Scientist: What surface of the target does this nanobody cover?

Colleague: A mostly helical patch on the bacterial CRISPR-associated protein Csx3, mixing small and hydrophobic residues with histidines and charged side chains.

Scientist: The target sequence is MIIIDLSTVFDNVAKLSNLDEYLGKCMNLAGEGDEVILTGSAPVWLYLAVAHALHGKAKKLIYRSPVTGDVVIFDHDPF

The starting nanobody is QVQLQESGGGLVQAGGSLRLSCAASGNIRLLRLLGWYRQAPGKEREFVAAILRNGISNYADSVKGRFTISRDNAKNTVYLQMNSLKPEDTAVYYCASNGRDYWGQGTQVTVSS

Computed backbone of the complex, before any changes:
Amino acid sequence: MIIIDLSTVFDNVAKLSNLDEYLGKCMNLAGEGDEVILTGSAPVWLYLAVAHALHGKAKKLIYRSPVTGDVVIFDHDPF
Amino acid sequence: QVQLQESGGGLVQAGGSLRLSCAASGNIRLLRLLGWYRQAPGKEREFVAAILRNGISNYADSVKGRFTISRDNAKNTVYLQMNSLKPEDTAVYYCASNGRDYWGQGTQVTVSS
């Protein structure tokens, strides 16, 4: 199980021009077949892009909200 | 829409090498993340490697140090250089784009001992 705090993935302000860098970091943190938890203060577009990229590698993705707790985003064989 | 065509599969002795290619075409926005997956008989399709348009790559643990993914953005082609092949690498190898959204037809790789 790996926890990714998206606020640690960018410096200061997330920029769309750096999306490949952010995706690369997250994909390299997630092991094949891992359960991944996404959390942290980050733009919605970054959450969505990272979740989609991780769908290709991780077995399970959870969003951890300080308000609602854990929300399962996907839990599957990747297709 | 995306089209993906793999090539370069074949039969190789254990310890040998193969280079797979995948020609990709279609909506450029769907070609940001390209990757390779493989499926052995009776097993689930598994992640092998992926590469972003800027060249950042990542690998399954089972292939790290033996396989290298690369891409040529001008040709929209992704490659998988497979070295030190083992019989357990035997599988159909699939090119994929935009994560797992689009697939090629696959190319057979068979590693004999």

Colleague: Numbering runs sequentially along each chain, with no antibody scheme. The structures are computed, and every statement about binding comes from a prediction rather than a measurement.

Scientist: Each step mutates the best design so far, the baseline. Binder L33, in CDR1, rests against target A53. What does L33Y do?

Colleague: It ranks far worse, and no reliable binding arrangement emerges. Alanine offers a small nonpolar surface that suits leucine, and a tyrosine ring may be too bulky there.

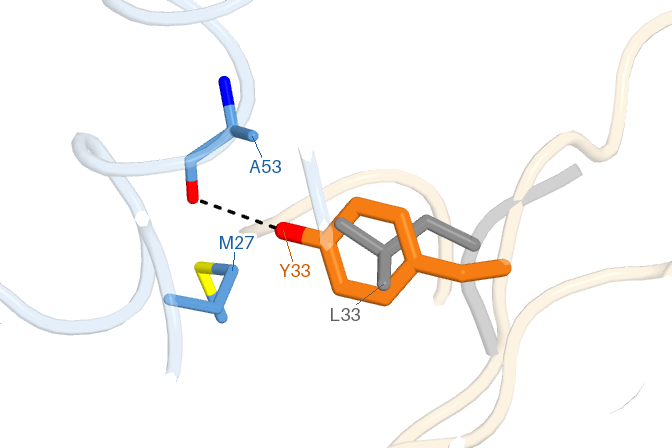
L33Y beside target M27 and A53, with the old side chain gray, the new one orange and target residues blue. In every panel, a dashed line is a polar contact in that particular model; the text goes by what most predictions agree on, which may be fewer bonds.

Scientist: In CDR3, binder N98 lies against target H52. How does N98G fare?

Colleague: It ranks better and becomes the baseline. G98 only grazes H52, while binder R100 gains contact with target H76. Removing the side chain may let the loop settle more comfortably.

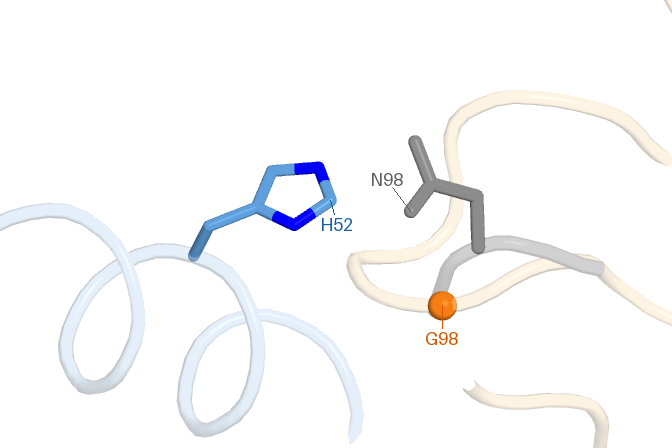
N98G with target H52.

Scientist: Binder I56, in CDR2, covers target G24. What about I56R?

Colleague: That is predicted to bind far worse, with no dependable placement on the target. Glycine leaves the helix backbone exposed, and a long, charged arginine may fit poorly so close to it.

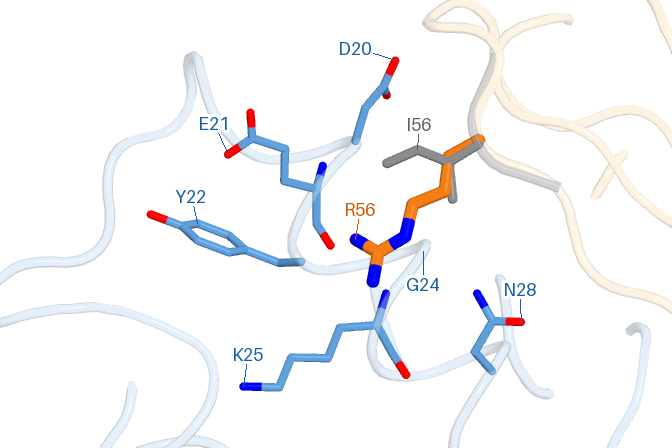
I56R laid onto the earlier design's pose, with target D20, E21, Y22, G24, K25 and N28.

Scientist: Back at binder L33, against target A53, what happens with L33Q?

Colleague: It ranks far worse, and the docking becomes uncertain. Glutamine has no ring, so aromatic bulk cannot be the whole problem. Its amide probably lacks hydrogen-bond partners on this nonpolar spot.

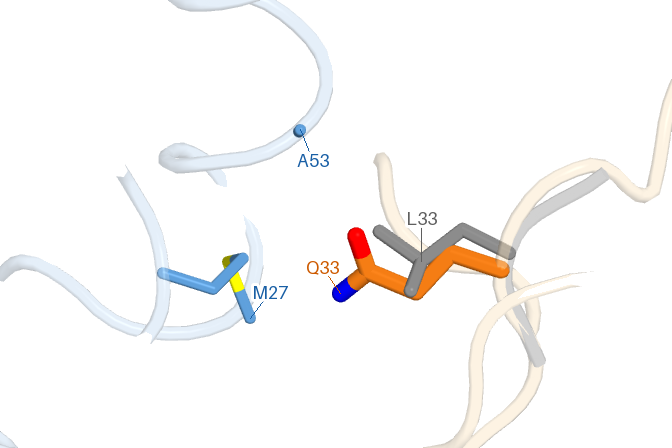
L33Q with target M27 and A53.

Scientist: And L33E, putting an acid at that same contact with A53?

Colleague: The mutation is expected to hurt badly, and it yields no trustworthy complex. Burying a carboxylate beside alanine would strip away its water without compensating the charge.

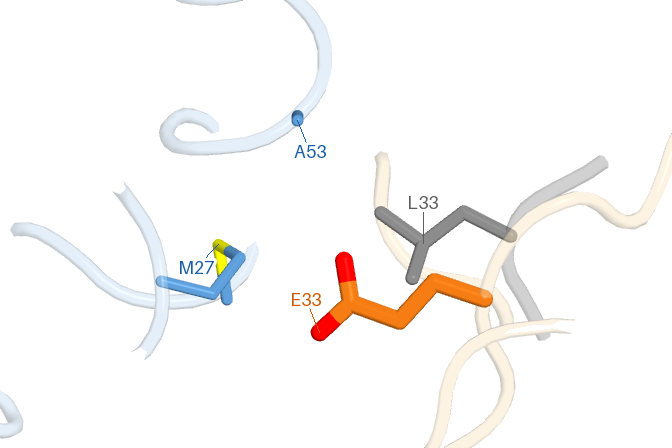
L33E with target M27 and A53.

Scientist: L33F offers A53 a purely hydrophobic ring in place of leucine. How does that compare?

Colleague: Far worse than the baseline in the ranking, again without a settled pose. Hydrophobicity alone is not enough. Taken together, these mutations suggest the site needs both leucine's nonpolar character and its compact, branched shape.

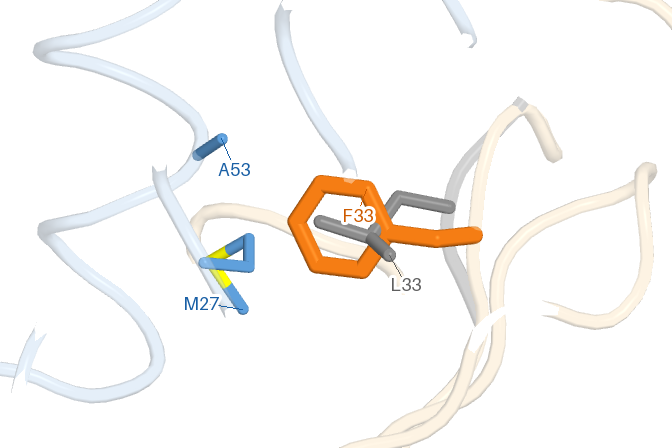
L33F with target M27 and A53.

Scientist: Binder G99, in CDR3, hydrogen-bonds through its backbone to target H55. What comes of G99T?

Colleague: Predicted binding is far worse, and the nanobody has no clear placement. Glycine permits backbone angles that other residues resist, so threonine may distort the loop or crowd the target.

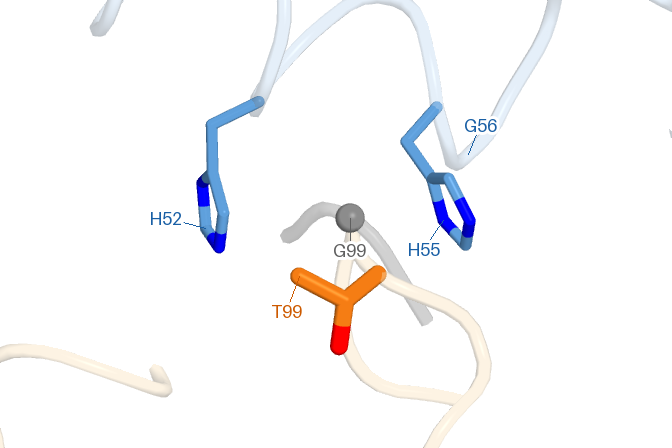
G99T with target H52, H55 and G56.

Scientist: In CDR2, binder N54 sits against target D20 and makes a backbone hydrogen bond with it. What does N54Q give?

Colleague: A design that ranks far worse and has no convincing pose. The amide is retained but reaches farther, so I suspect length matters, or that asparagine better suits the loop's turn.

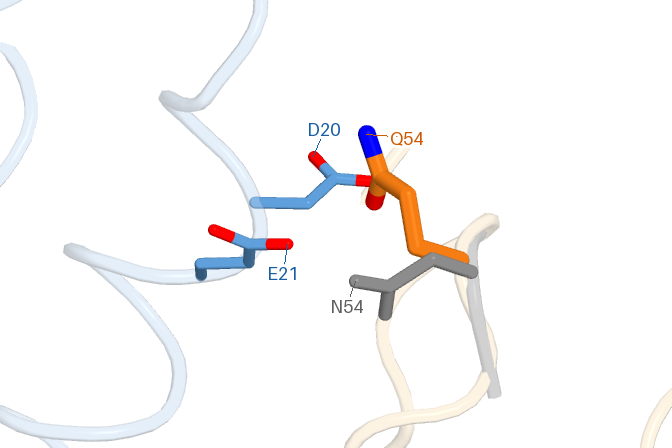
N54Q laid onto the earlier design's pose, with target D20 and E21.

Scientist: N54H/G99L changes both the binder residue against D20 and the one bonded to H55. What is the result?

Colleague: The pair is expected to hurt greatly, leaving the interface unresolved. Both mutations add bulk where other replacements have ranked worse, but this step cannot divide the blame.

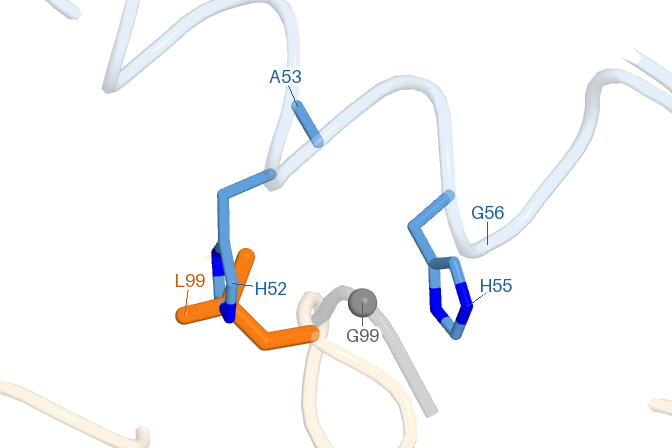
G99L laid onto the earlier design's pose, with target H52, A53, H55 and G56.

Scientist: What about G99Q alone, at the binder's backbone bond to H55?

Colleague: It too ranks far worse, with no reliable docking. Glutamine lacks threonine's branch near the backbone, which suggests that having a side chain at all may be the difficulty.

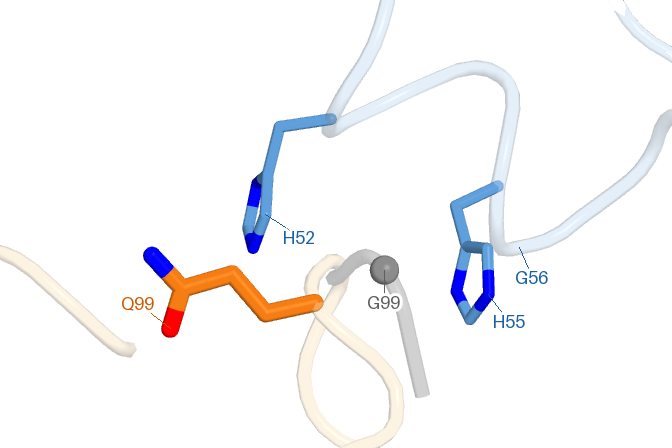
G99Q laid onto the earlier design's pose, with target H52, H55 and G56.

Scientist: Binder R100, in CDR3, hydrogen-bonds to the backbone of target H55 and lies against H55, G56 and H76. How does R100K do?

Colleague: It is predicted to bind far worse, and the pose is in doubt. Lysine keeps the positive charge, so the site probably depends on arginine's reach and its flat guanidinium group, which can pack while donating hydrogen bonds.

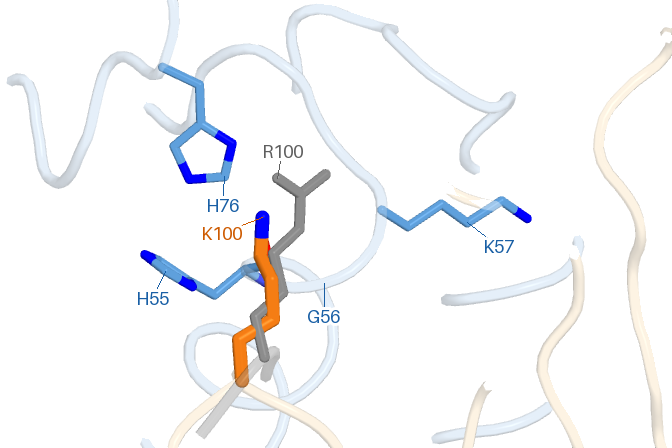
R100K with target H55, G56, K57 and H76.

Scientist: Binder S57, in CDR2, now only brushes target N28, and G99 still bonds to H55. What about S57Y/G99N?

Colleague: Together they rank far worse and give no credible complex. Losing G99 could be enough to explain that, so we learn little about tyrosine at binder position 57.

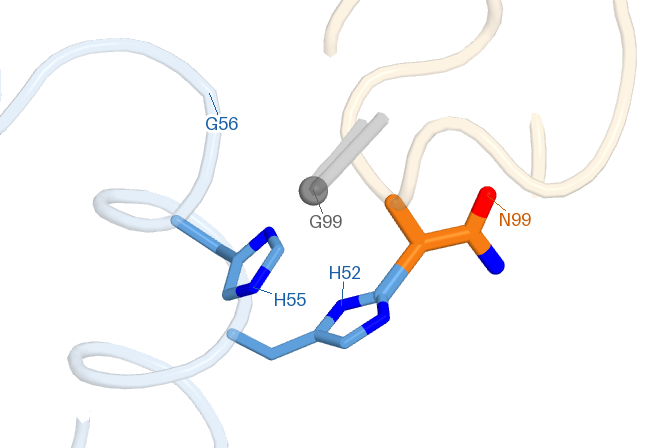
G99N with target H52, H55 and G56.

Scientist: Binder L52, in CDR2, contacts target D20 and L23. What does L52V do?

Colleague: It is expected to help, and it joins N98G in the baseline. V52 keeps D20 but gives up L23. Binder R32 now reaches L23, L33 adds target M27, and framework F47 adds target E32, although N54 loses its backbone bond to D20. The shorter side chain may let the surfaces sit closer. That lost bond appears dispensable, so it is unlikely to explain N54Q by itself.

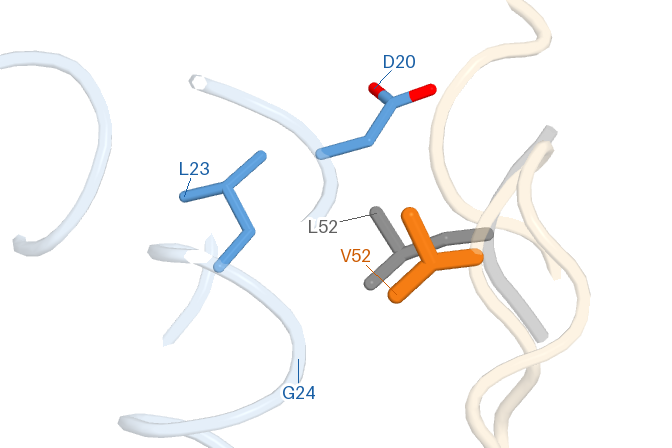
L52V with target D20, L23 and G24.

Scientist: Binder D101, in CDR3, hydrogen-bonds to target H52. And D101I?

Colleague: That ranks far worse. I101 still rests against H52, and binder G98 gains a backbone hydrogen bond to it. Neither seems to replace the carboxylate, a natural partner for histidine that isoleucine cannot imitate.

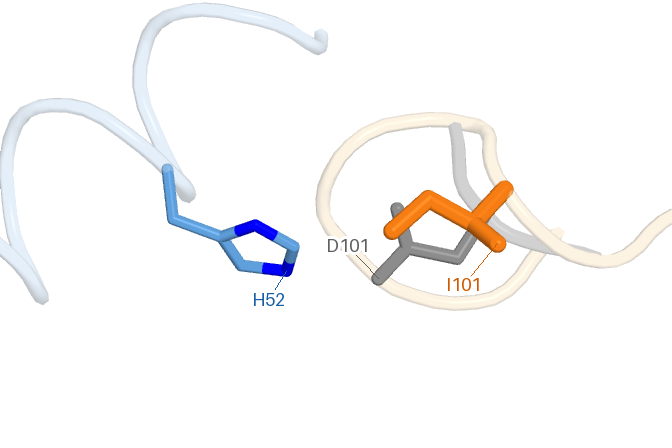
D101I with target H52.

Scientist: Binder A50, in CDR2, makes only glancing contact with target M27. How does A50N turn out?

Colleague: Far worse in predicted binding, with no well-defined pose. A light contact need not mean spare room, and a larger, polar group may be awkward beside methionine.

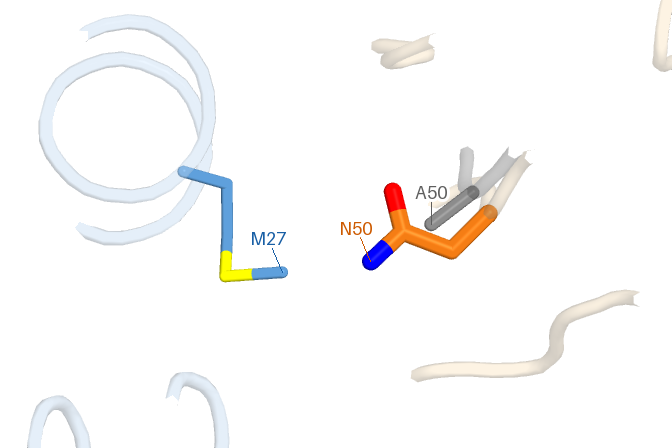
A50N with target M27.

Scientist: Binder L34, in CDR1, has no consistent target contact, while I56 covers target G24. What does L34M/I56S do?

Colleague: It ranks better, and both mutations enter the baseline. M34 also makes no lasting contact, S56 lightly touches target G24 and N28, and binder G99 loses its backbone bond to H55. The contacts do not explain the gain, and neither mutation can be credited alone. The lost bond does suggest that G99 matters more for its size or flexibility.

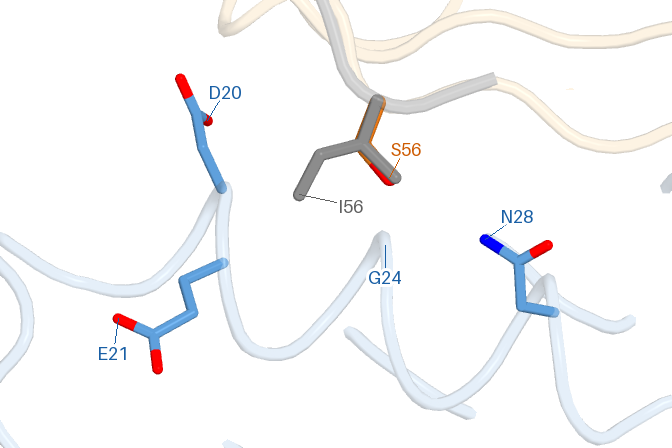
I56S with target D20, E21, G24 and N28.

Scientist: Which design is best overall?

Colleague: The one carrying L34M/L52V/I56S/N98G. It ranks far better than the start, and its interface is predicted with confidence.

Its sequence is QVQLQESGGGLVQAGGSLRLSCAASGNIRLLRLMGWYRQAPGKEREFVAAIVRNGSSNYADSVKGRFTISRDNAKNTVYLQMNSLKPEDTAVYYCASGGRDYWGQGTQVTVSS

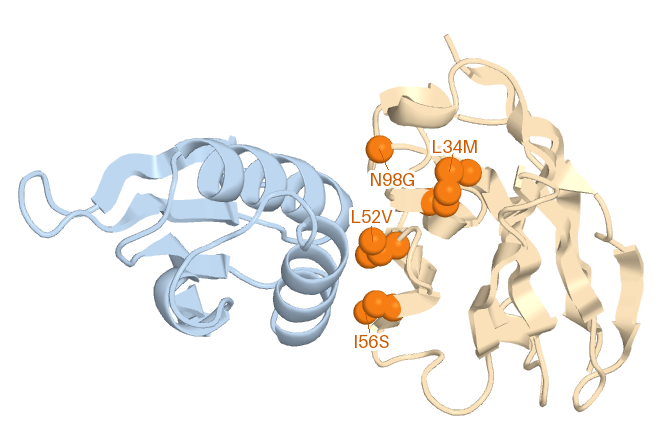
The whole final complex, with the target pale blue, the binder pale orange and side chains that differ from the start as orange spheres.

Scientist: So what does this target want from a binder?

Colleague: The predictions favor a close fit with specific polar partners. Binder L33 supplies a compact hydrophobic side chain against target M27 and A53. Around target H52 and H55, they favor aspartate at binder 101, arginine at 100, and glycines at 98 and 99. Target D20 forms salt bridges with binder R32 and R53, while V52 and a short N54 rest against it.

Binder Y37 bonds to the backbone of target G56, F47 lies against target E32 and K57, and N58 contacts target M27, N28 and K57. Those positions, like R32 and R53, are never mutated here, so their preferences are untested.

The predictions also favor small residues at binder 50 and 52, and accept serine at 56 alongside M34. They argue against rings or polar groups at 33, side chains at 99, arginine at 56, asparagine at 50 and isoleucine at 101. Even conservative swaps, glutamine at 54 or lysine at 100, are predicted to bind far worse.